# Fitting an antibody to a helical patch of mixed chemistry

How should an antibody cover a surface that is both oily and charged? That was the problem posed by our target, a secreted protein, or possibly one domain of it. Its helices presented leucines and valines right beside acids, bases and amides, and burying such polar groups without partners is costly.

The target sequence: MAFQTEFEFTLPKGYVDGEGNLHRQGIMRLATAADEVLPLKDPRVQQNPAYLTVILLSRVMVKLGSLPEVNPRIVEGLFVSDLSYLQEFYRQINDGGAAQVKAVCPRCEHAFTMELAPGE

The starting antibody Fv: VH: QVQLVQSGAEVKKPGSSVKVSCKASGYTFLRHFMSWVRQAPGQGLEWIGGIIPLVGKPNYNAKFQGRVTITVDKSTTTAYMELSSLRSEDTAVYFCARGGRGPLYLYMAVWGQGTTVTVSS VL: DIQMTQSPSSLSASVGDRVTITCKASQSVINFLAWYQQKPGKAPKFLIYAASNLESGVPDRFSGSGSGTDFTLTISSLQPEDFATYFCQQYRFLPWTFGQGTKLEIK

The two are predicted to dock like this:
């Protein structure tokens, strides 16, 4: 009954690595405040705010196929349809998860559904 | 719910300045991009500039260089846009607009009601 | 600055018609493209981000497609409330820029 912080996804097309291997299955975790604040300090983001997408997604993608890591270069190499999919997936788990989060009240034993504050 | 409520209409003379306010509520003010956009009568939309309140450093469209100042008051969750050295072509409706949820979404998801600024001699 | 050019500038259509509006960027914006609807006297209403992702509450008769420089907004079966002006906007490179608008009128 643990709070879910990691979510499995399947890319529509998949990432093709330098050896020609296809990576479609992955895991994205919930974003923290640090994930949203720290990328704002990156010079590439200051130069081009759209680069936020690359850095933020690379921080929260825990796994993509058998790749040893997911870094900004991997995200830059995604097909555009996969990028659009991941942007929406990020929104769903951070917003939808917040709207549908099951919680256990610390002062009672009952589980209940609560809506978390917007924008957190 | 999420609201952006702007200050009222203004009538200004050429050479003066205007400061439009945008009071934000219903969300975490600090982490959403806040843009200012204007629309002259019968015209399209023009981005003036924007700011992420947490970062505090505004970005401006070079077209308005030297004439626009965008600021925020974190304690009142209010954004401001001040445009100086007004000309008749600055007559427009001025909108504030918030980005989507979080810094990943820099487009303009939520819009204020608009503030009409009329510059006439 | 990235120039955004919409086609057509205006069009007339009947309720039930399928409508297509195009938007061309002067250089690649990848998928950093949004669509807005605006009715007279009102603020723009956000419809689509990342070229194809519909905002919550937007009817599914609206769809977006494209990448790079060429983008399309489609309304599959026009409803009376869809008569408005539509704008595309890129958010890849500052300054953010909008297309000139496409006015959709009832025939």
């Amino acid at each position: 009954m643990a709070f879910q912080t990691e979510f499995e996804f399947t890319l529509p097309k998949g990432y093709v690595d330098g050896e020609g291997n296809l990576h479609r299955q992955g895991i994205m975790r919930l974003a923290t405040a640090a994930d949203e604040v720290l990328p704002l300090k990156d010079p590439r983001v200051q130069q081009n705010p759209a680069y936020l997408t690359v850095i933020l997604l690379s921080r929260v993608m825990v796994k993509l196929g058998s790749l040893p890591e997911v870094n900004p270069r991997i995200v830059e190499g995604l097909f555009v349809s996969d990028l659009s999919y991941l942007q929406e997936f990020y929104r769903q788990i951070n917003d939808g998860g917040a709207a549908q989060v099951k919680a256990v009240c610390p002062r009672c034993e009952h589980a209940f559904t609560m809506e978390l504050a917007p924008g957190e | 719910q999420v609201q952006l409520v702007q200050s009222g209409a203004e009538v200004k003379k050429p050479g003066s300045s205007v400061k439009v306010s945008c009071k934000a509520s219903g969300y975490t003010f600090l982490r959403h991009f806040m843009s200012w956009v204007r629309q002259a009568p019968g015209q399209g939309l023009e981005w003036i500039g924007g700011i992420i309140p947490l970062v505090g450093k505004p970005n401006y469209n070079a077209k308005f260089q030297g004439r626009v100042t965008i600021t925020v008051d974190k304690s009142t969750t209010t954004a401001y846009m001040e445009l100086s050295s007004l000309r008749s072509e600055d007559t427009a409706v001025y909108f504030c607009a918030r980005g989507g949820r979080g810094p990943l979404y820099l487009y303009m998801a939520v819009w204020g009601q608009g503030t009409t600024v009329t510059v006439s001699s | 600055d990235i120039q955004m050019t919409q086609s057509p500038s205006s069009l007339s259509a009947s309720v039930g018609d399928r409508v297509t509006i195009t938007c061309k960027a002067s250089q690649s914006v990848i998928n950093f493209l949004a669509w807005y609807q605006q009715k007279p006297g009102k603020a723009p209403k956000f419809l689509i981000y990342a070229a194809s992702n519909l905002e919550s509450g937007v009817p599914d008769r609206f769809s977006g497609s494209g990448s790079g420089t060429d983008f399309t907004l489609t309304i599959s079966s026009l409803q009376p409330e869809d008569f408005a002006t539509y704008f595309c906007q890129q958010y890849r490179f500052l300054p953010w820029t909008f297309g000139q608008g496409t006015k959709l009128e009832i025939k």

All the structures and binding changes here were computed predictions, and none was measured. Residues were numbered sequentially along each chain. In each round, a script made one or more swaps in the best design so far, which I'll call the template.

## Threonine in place of heavy-chain Val55, leucine in place of light-chain Asn53

After these two swaps, the binder showed a predicted gain in affinity over the starting design. Heavy-chain Val55 had rested on target Leu40, which threonine only grazed. Light-chain Asn53 had hydrogen-bonded to the backbone of target Ser84, whereas leucine lay against target Glu88. Neither swap could take the credit alone, and both entered the template.

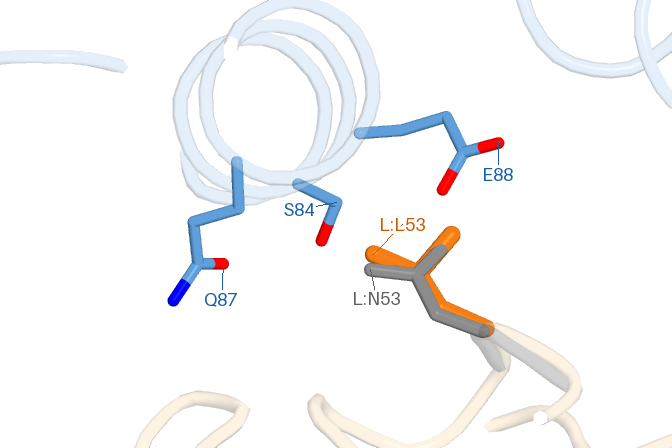
Leucine (orange) in place of light-chain Asn53 (gray, overlaid on the new pose), with target Ser84, Gln87 and Glu88 (blue). Here and below, any dashes link polar atoms that lie close in one sampled model; the text counts only contacts that most of the models share.

## Valine in place of heavy-chain Leu106

The sequence containing this valine was predicted to bind more tightly, and it became the template. Both side chains touched target Pro49 and Ala50 from CDR-H3. Perhaps the shorter one let its neighbours settle, since heavy-chain Ile52, Thr55 and Arg101 gained contacts with target Val45, Lys41 and Glu36, respectively.

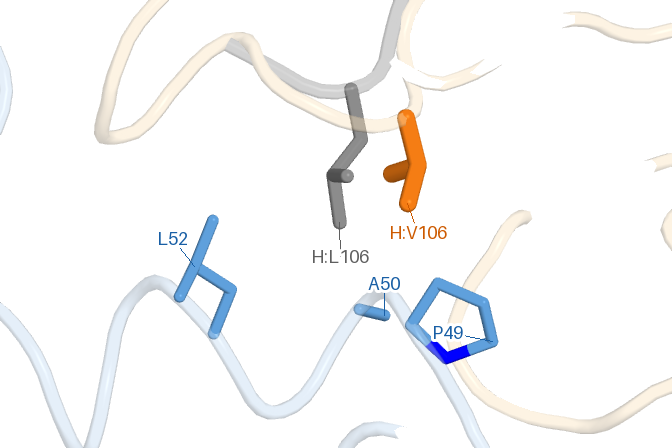
Valine in place of heavy-chain Leu106, with target Pro49, Ala50 and Leu52.

## Asparagine in place of light-chain Trp96

The asparagine variant looked like a worse binder in the prediction, so tryptophan stayed. Its ring, in CDR-L3, had lain against target Pro49, while asparagine found no lasting partner. Aromatic faces suit proline rings, and a small amide probably could not supply that surface.

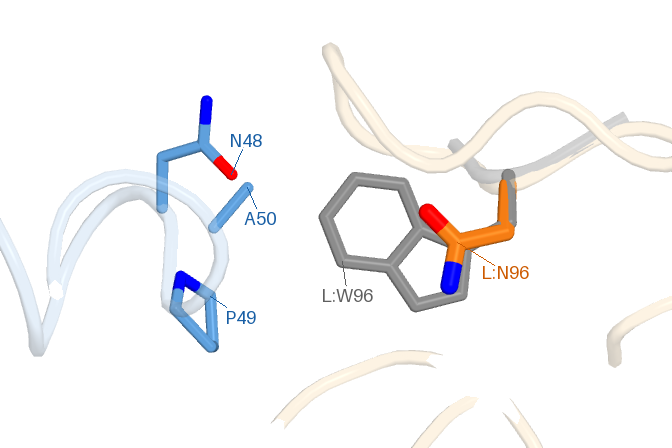
Asparagine in place of light-chain Trp96, with target Asn48, Pro49 and Ala50.

## Lysine in place of heavy-chain Tyr107

The model suggested that lysine here left affinity lower than before, and the swap was dropped. Tyrosine had only brushed target Gln87, and lysine made no consistent contact. But light-chain Tyr49 lost its hold on target Arg91, so the replaced ring may have been bracing its neighbours.

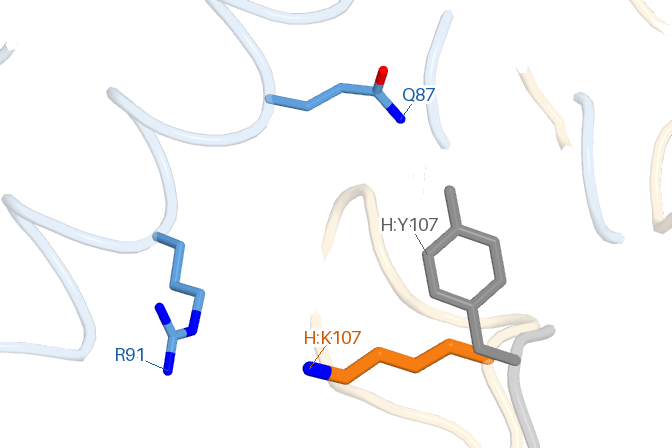
Lysine in place of heavy-chain Tyr107, with target Gln87 and Arg91.

## Isoleucine in place of heavy-chain Leu30

Under this swap, the computed interface became neither appreciably stronger nor weaker. Both isomers, in CDR-H1, merely skimmed target Leu40, presumably too lightly for branching to matter. The template kept leucine.

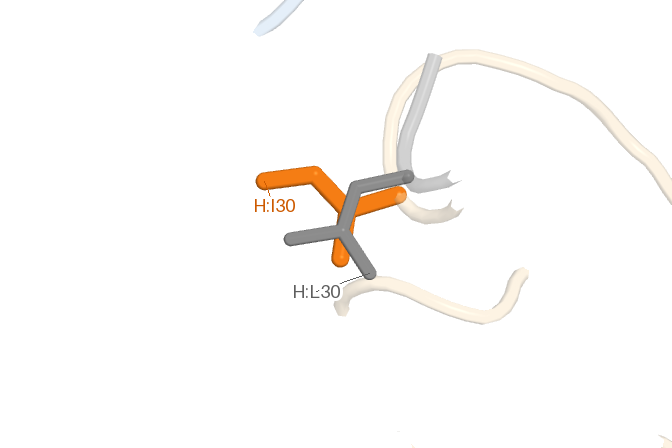
Isoleucine in place of heavy-chain Leu30, with no target residue near enough to draw.

## Valine in place of light-chain Leu53

With valine here, the modelled binder appeared to underperform the template and was set aside. Leucine had spanned target Ser84 and Glu88 from CDR-L2, but valine reached only the glutamate. Next door, the backbone of light-chain Leu54 lost its hydrogen bond to target Arg91. Being hydrophobic was apparently not enough without leucine's length.

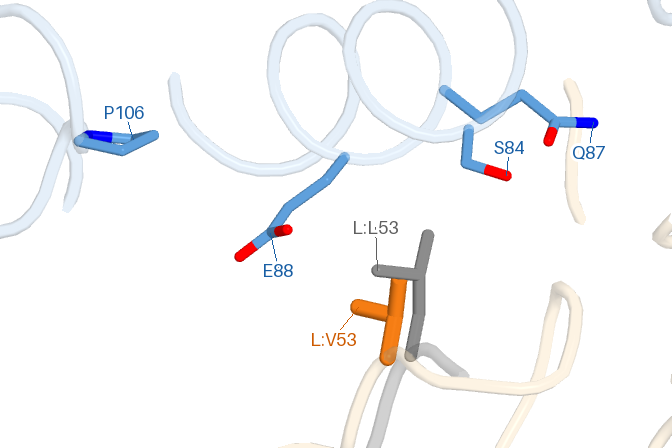
Valine in place of light-chain Leu53, with target Ser84, Gln87 and Glu88.

## Valine in place of heavy-chain Phe33, leucine in place of heavy-chain Arg101

This pair brought a predicted loss in affinity relative to the template and was not kept. Phenylalanine had pressed against target Pro49, which valine scarcely reached. Arginine had formed salt bridges with target Glu36 and Asp95, while leucine held on to nothing steadily. Either loss could have mattered, and this round could not separate them.

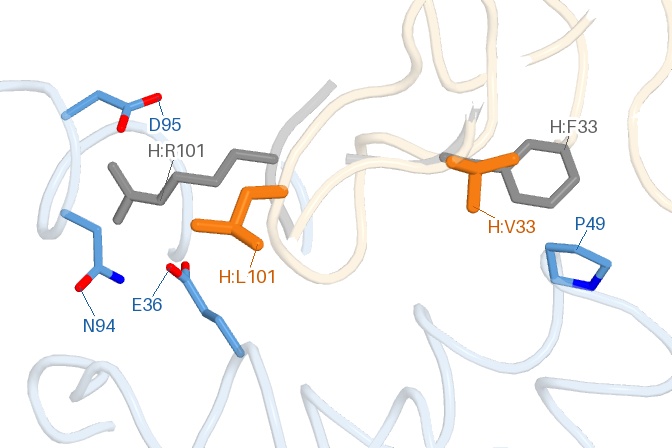
Valine and leucine in place of heavy-chain Phe33 and Arg101, with target Glu36, Pro49 and Asp95.

## Leucine in place of heavy-chain Pro103

The sequence carrying this leucine bound more tightly in the model and became the template. Proline, in CDR-H3, had touched target Gln87 and Tyr90. Leucine kept those contacts and also reached target Thr53, Leu56 and Leu57. It probably filled a largely hydrophobic hollow between helices that proline had left partly empty.

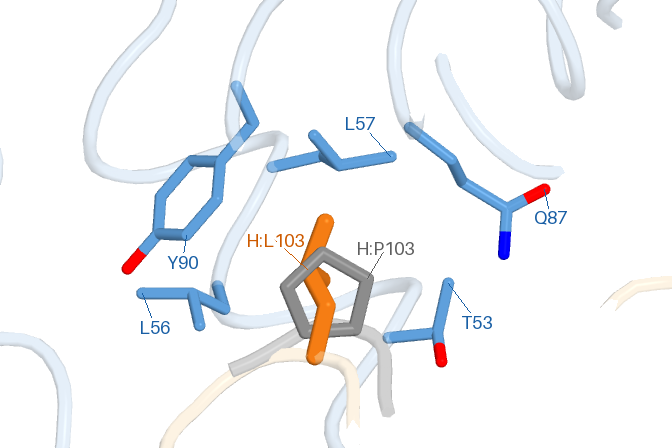
Leucine in place of heavy-chain Pro103, with target Thr53, Leu56, Leu57, Gln87 and Tyr90.

## Asparagine in place of light-chain Phe93

As modelled, this variant looked like neither a better nor a worse binder, and phenylalanine stayed. Ring and amide alike made only glancing contact with target Asn48, so there seemed little to lose.

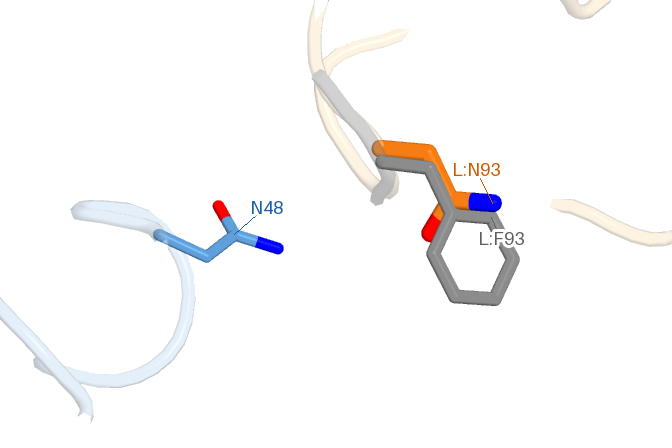
Asparagine in place of light-chain Phe93, with target Asn48.

## Arginine in place of heavy-chain Gly102

The model put affinity lower with this arginine, so the template kept glycine. Yet where glycine had hardly touched anything, arginine formed salt bridges with target Glu36 and Asp95 and contacted target Tyr90 and Asn94. Meanwhile, heavy-chain Arg101 lost its own bridge to target Glu36. The adjacent arginines may have competed for the same acids, or the loop may have needed glycine's flexibility.

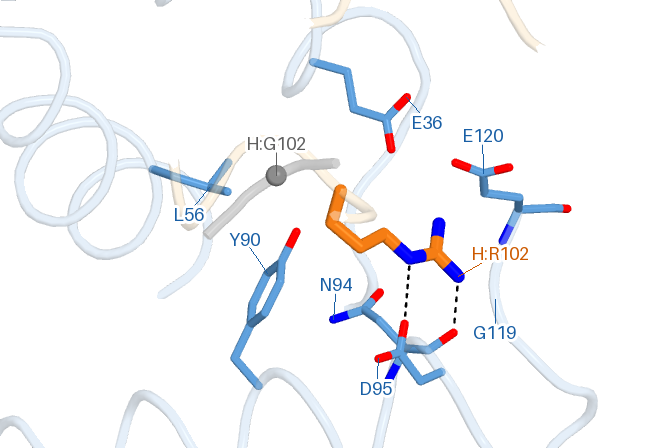
Arginine in place of heavy-chain Gly102, with target Glu36, Tyr90, Asn94 and Asp95.

## Arginine in place of light-chain Asn31

Under this swap, the predicted interface became far weaker, and the variant was discarded. Asparagine, in CDR-L1, had sat against target Val80 and hydrogen-bonded to target Ser84 and Gln87. With arginine, the binder could not be placed reliably, so I cannot describe its contacts. A long, charged side chain plausibly did not fit where the compact amide had.

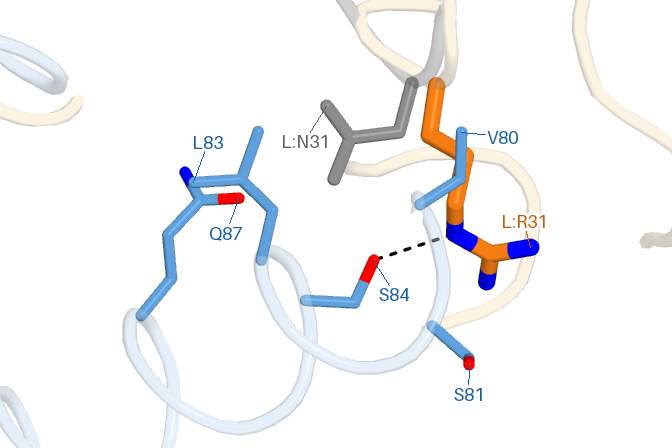
Arginine in place of light-chain Asn31, with target Val80, Ser84 and Gln87.

## Tyrosine in place of heavy-chain Phe33

With tyrosine here, the binder appeared to match the template in predicted affinity. Either ring covered target Pro49, and the hydroxyl offered no evident advantage. Phenylalanine remained.

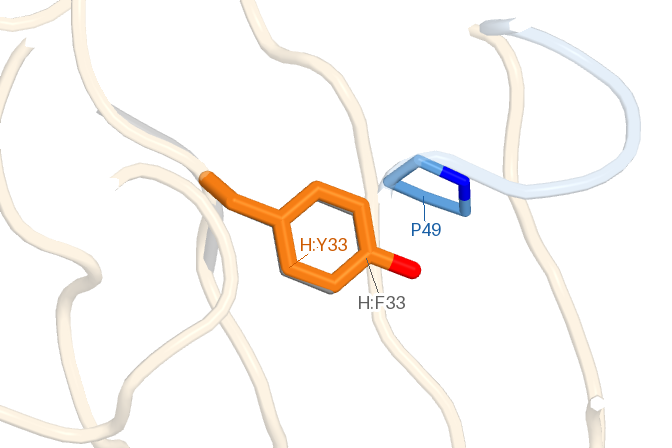
Tyrosine in place of heavy-chain Phe33, with target Pro49.

## Tyrosine in place of heavy-chain Phe33, lysine in place of heavy-chain Leu104

After both swaps, computed affinity was about level with the template, and neither was adopted. Tyrosine again preserved the contact with target Pro49. Leucine had grazed target Arg91, and lysine instead grazed target Asp95 without forming a salt bridge.

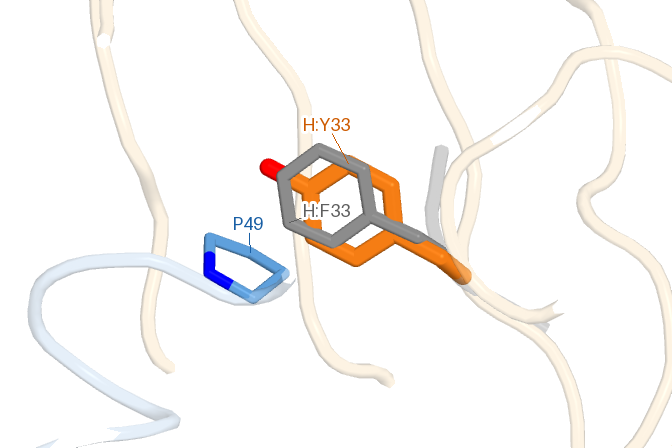
Tyrosine in place of heavy-chain Phe33 in the paired variant, with target Pro49.

## Leucine in place of heavy-chain Arg101

The sequence containing only this swap was predicted to bind about as tightly, and the template stood. The salt bridges to target Glu36 and Asp95 vanished, but heavy-chain Arg31 picked up the glutamate, perhaps compensating. That cast suspicion on valine at heavy-chain position 33 in the earlier pair, although the template had changed in between.

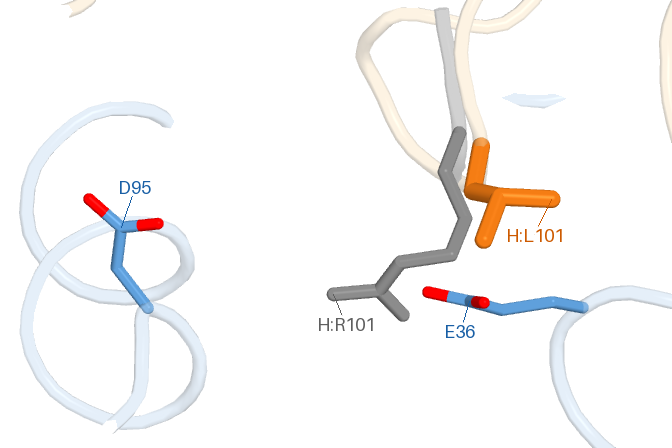
Leucine in place of heavy-chain Arg101, with target Glu36 and Asp95.

## Alanine in place of heavy-chain Leu103

The model suggested that alanine lowered affinity, so leucine was retained. Alanine touched target Leu52 and Leu56 but gave up target Thr53, Leu57, Gln87 and Tyr90. Like the comparison with proline, this pointed to a hollow that rewarded being filled.

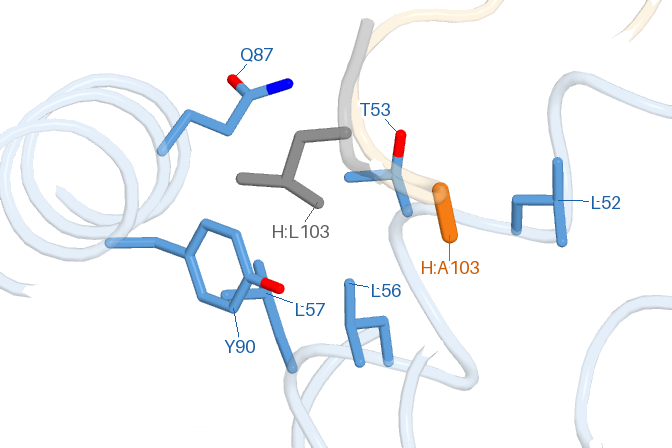
Alanine in place of heavy-chain Leu103, with target Leu52, Thr53, Leu56, Leu57, Gln87 and Tyr90.

## Tyrosine in place of light-chain Phe93

Under this swap, the modelled interface kept roughly its strength, and the template was unchanged. Tyrosine only brushed target Asn48, as phenylalanine and asparagine had, suggesting a tolerant position at the rim.

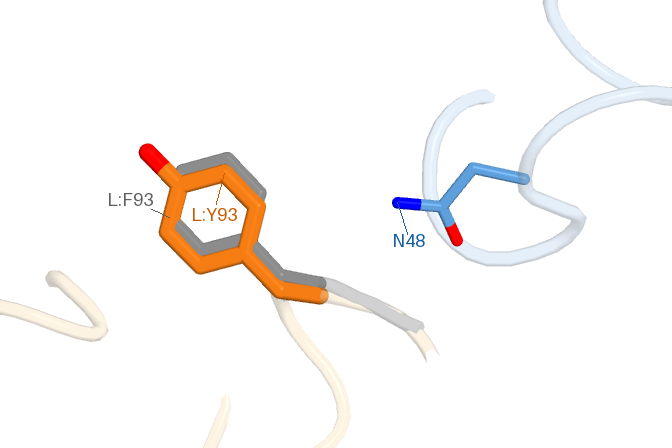
Tyrosine in place of light-chain Phe93, with target Asn48.

## What this target asked of a binder

The best design carried heavy-chain Thr55, Leu103 and Val106 together with light-chain Leu53. It was predicted to bind far better than the starting antibody, with a confidently modelled interface.

Its sequence: VH: QVQLVQSGAEVKKPGSSVKVSCKASGYTFLRHFMSWVRQAPGQGLEWIGGIIPLTGKPNYNAKFQGRVTITVDKSTTTAYMELSSLRSEDTAVYFCARGGRGLLYVYMAVWGQGTTVTVSS VL: DIQMTQSPSSLSASVGDRVTITCKASQSVINFLAWYQQKPGKAPKFLIYAASLLESGVPDRFSGSGSGTDFTLTISSLQPEDFATYFCQQYRFLPWTFGQGTKLEIK

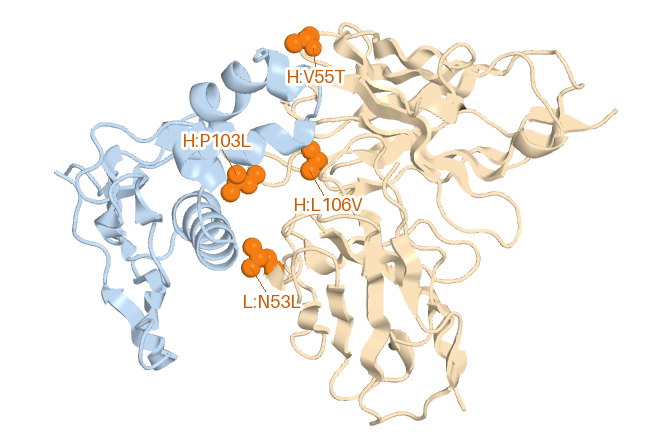
The final complex, with the target pale blue, the binder pale orange and the side chains that differ from the start as orange spheres.

So what should you take away? In the heavy chain, the predictions favored leucine over proline or alanine at position 103, where it reached target Leu56, Leu57 and Tyr90. Around target Pro49, they favored a compact valine at heavy-chain 106, tryptophan at light-chain 96 and probably an aromatic ring at heavy-chain 33.

Along the target helix bearing Ser84, Gln87 and Glu88, they favored a small hydrogen-bonding amide at light-chain 31 and leucine's reach at light-chain 53. Heavy-chain Thr55 arrived with that leucine, so its own worth remained unknown. Heavy-chain 30 and light-chain 93 tolerated what was tried.

Finally, the predictions argued against trimming heavy-chain Leu103, light-chain Leu53 or light-chain Trp96, and against putting long, positive side chains in place of heavy-chain Gly102, heavy-chain Tyr107 or, above all, light-chain Asn31. Extra salt bridges to the target's acids brought no predicted gain. What fared best was well-fitted hydrophobic packing, with that asparagine's hydrogen bonds left intact.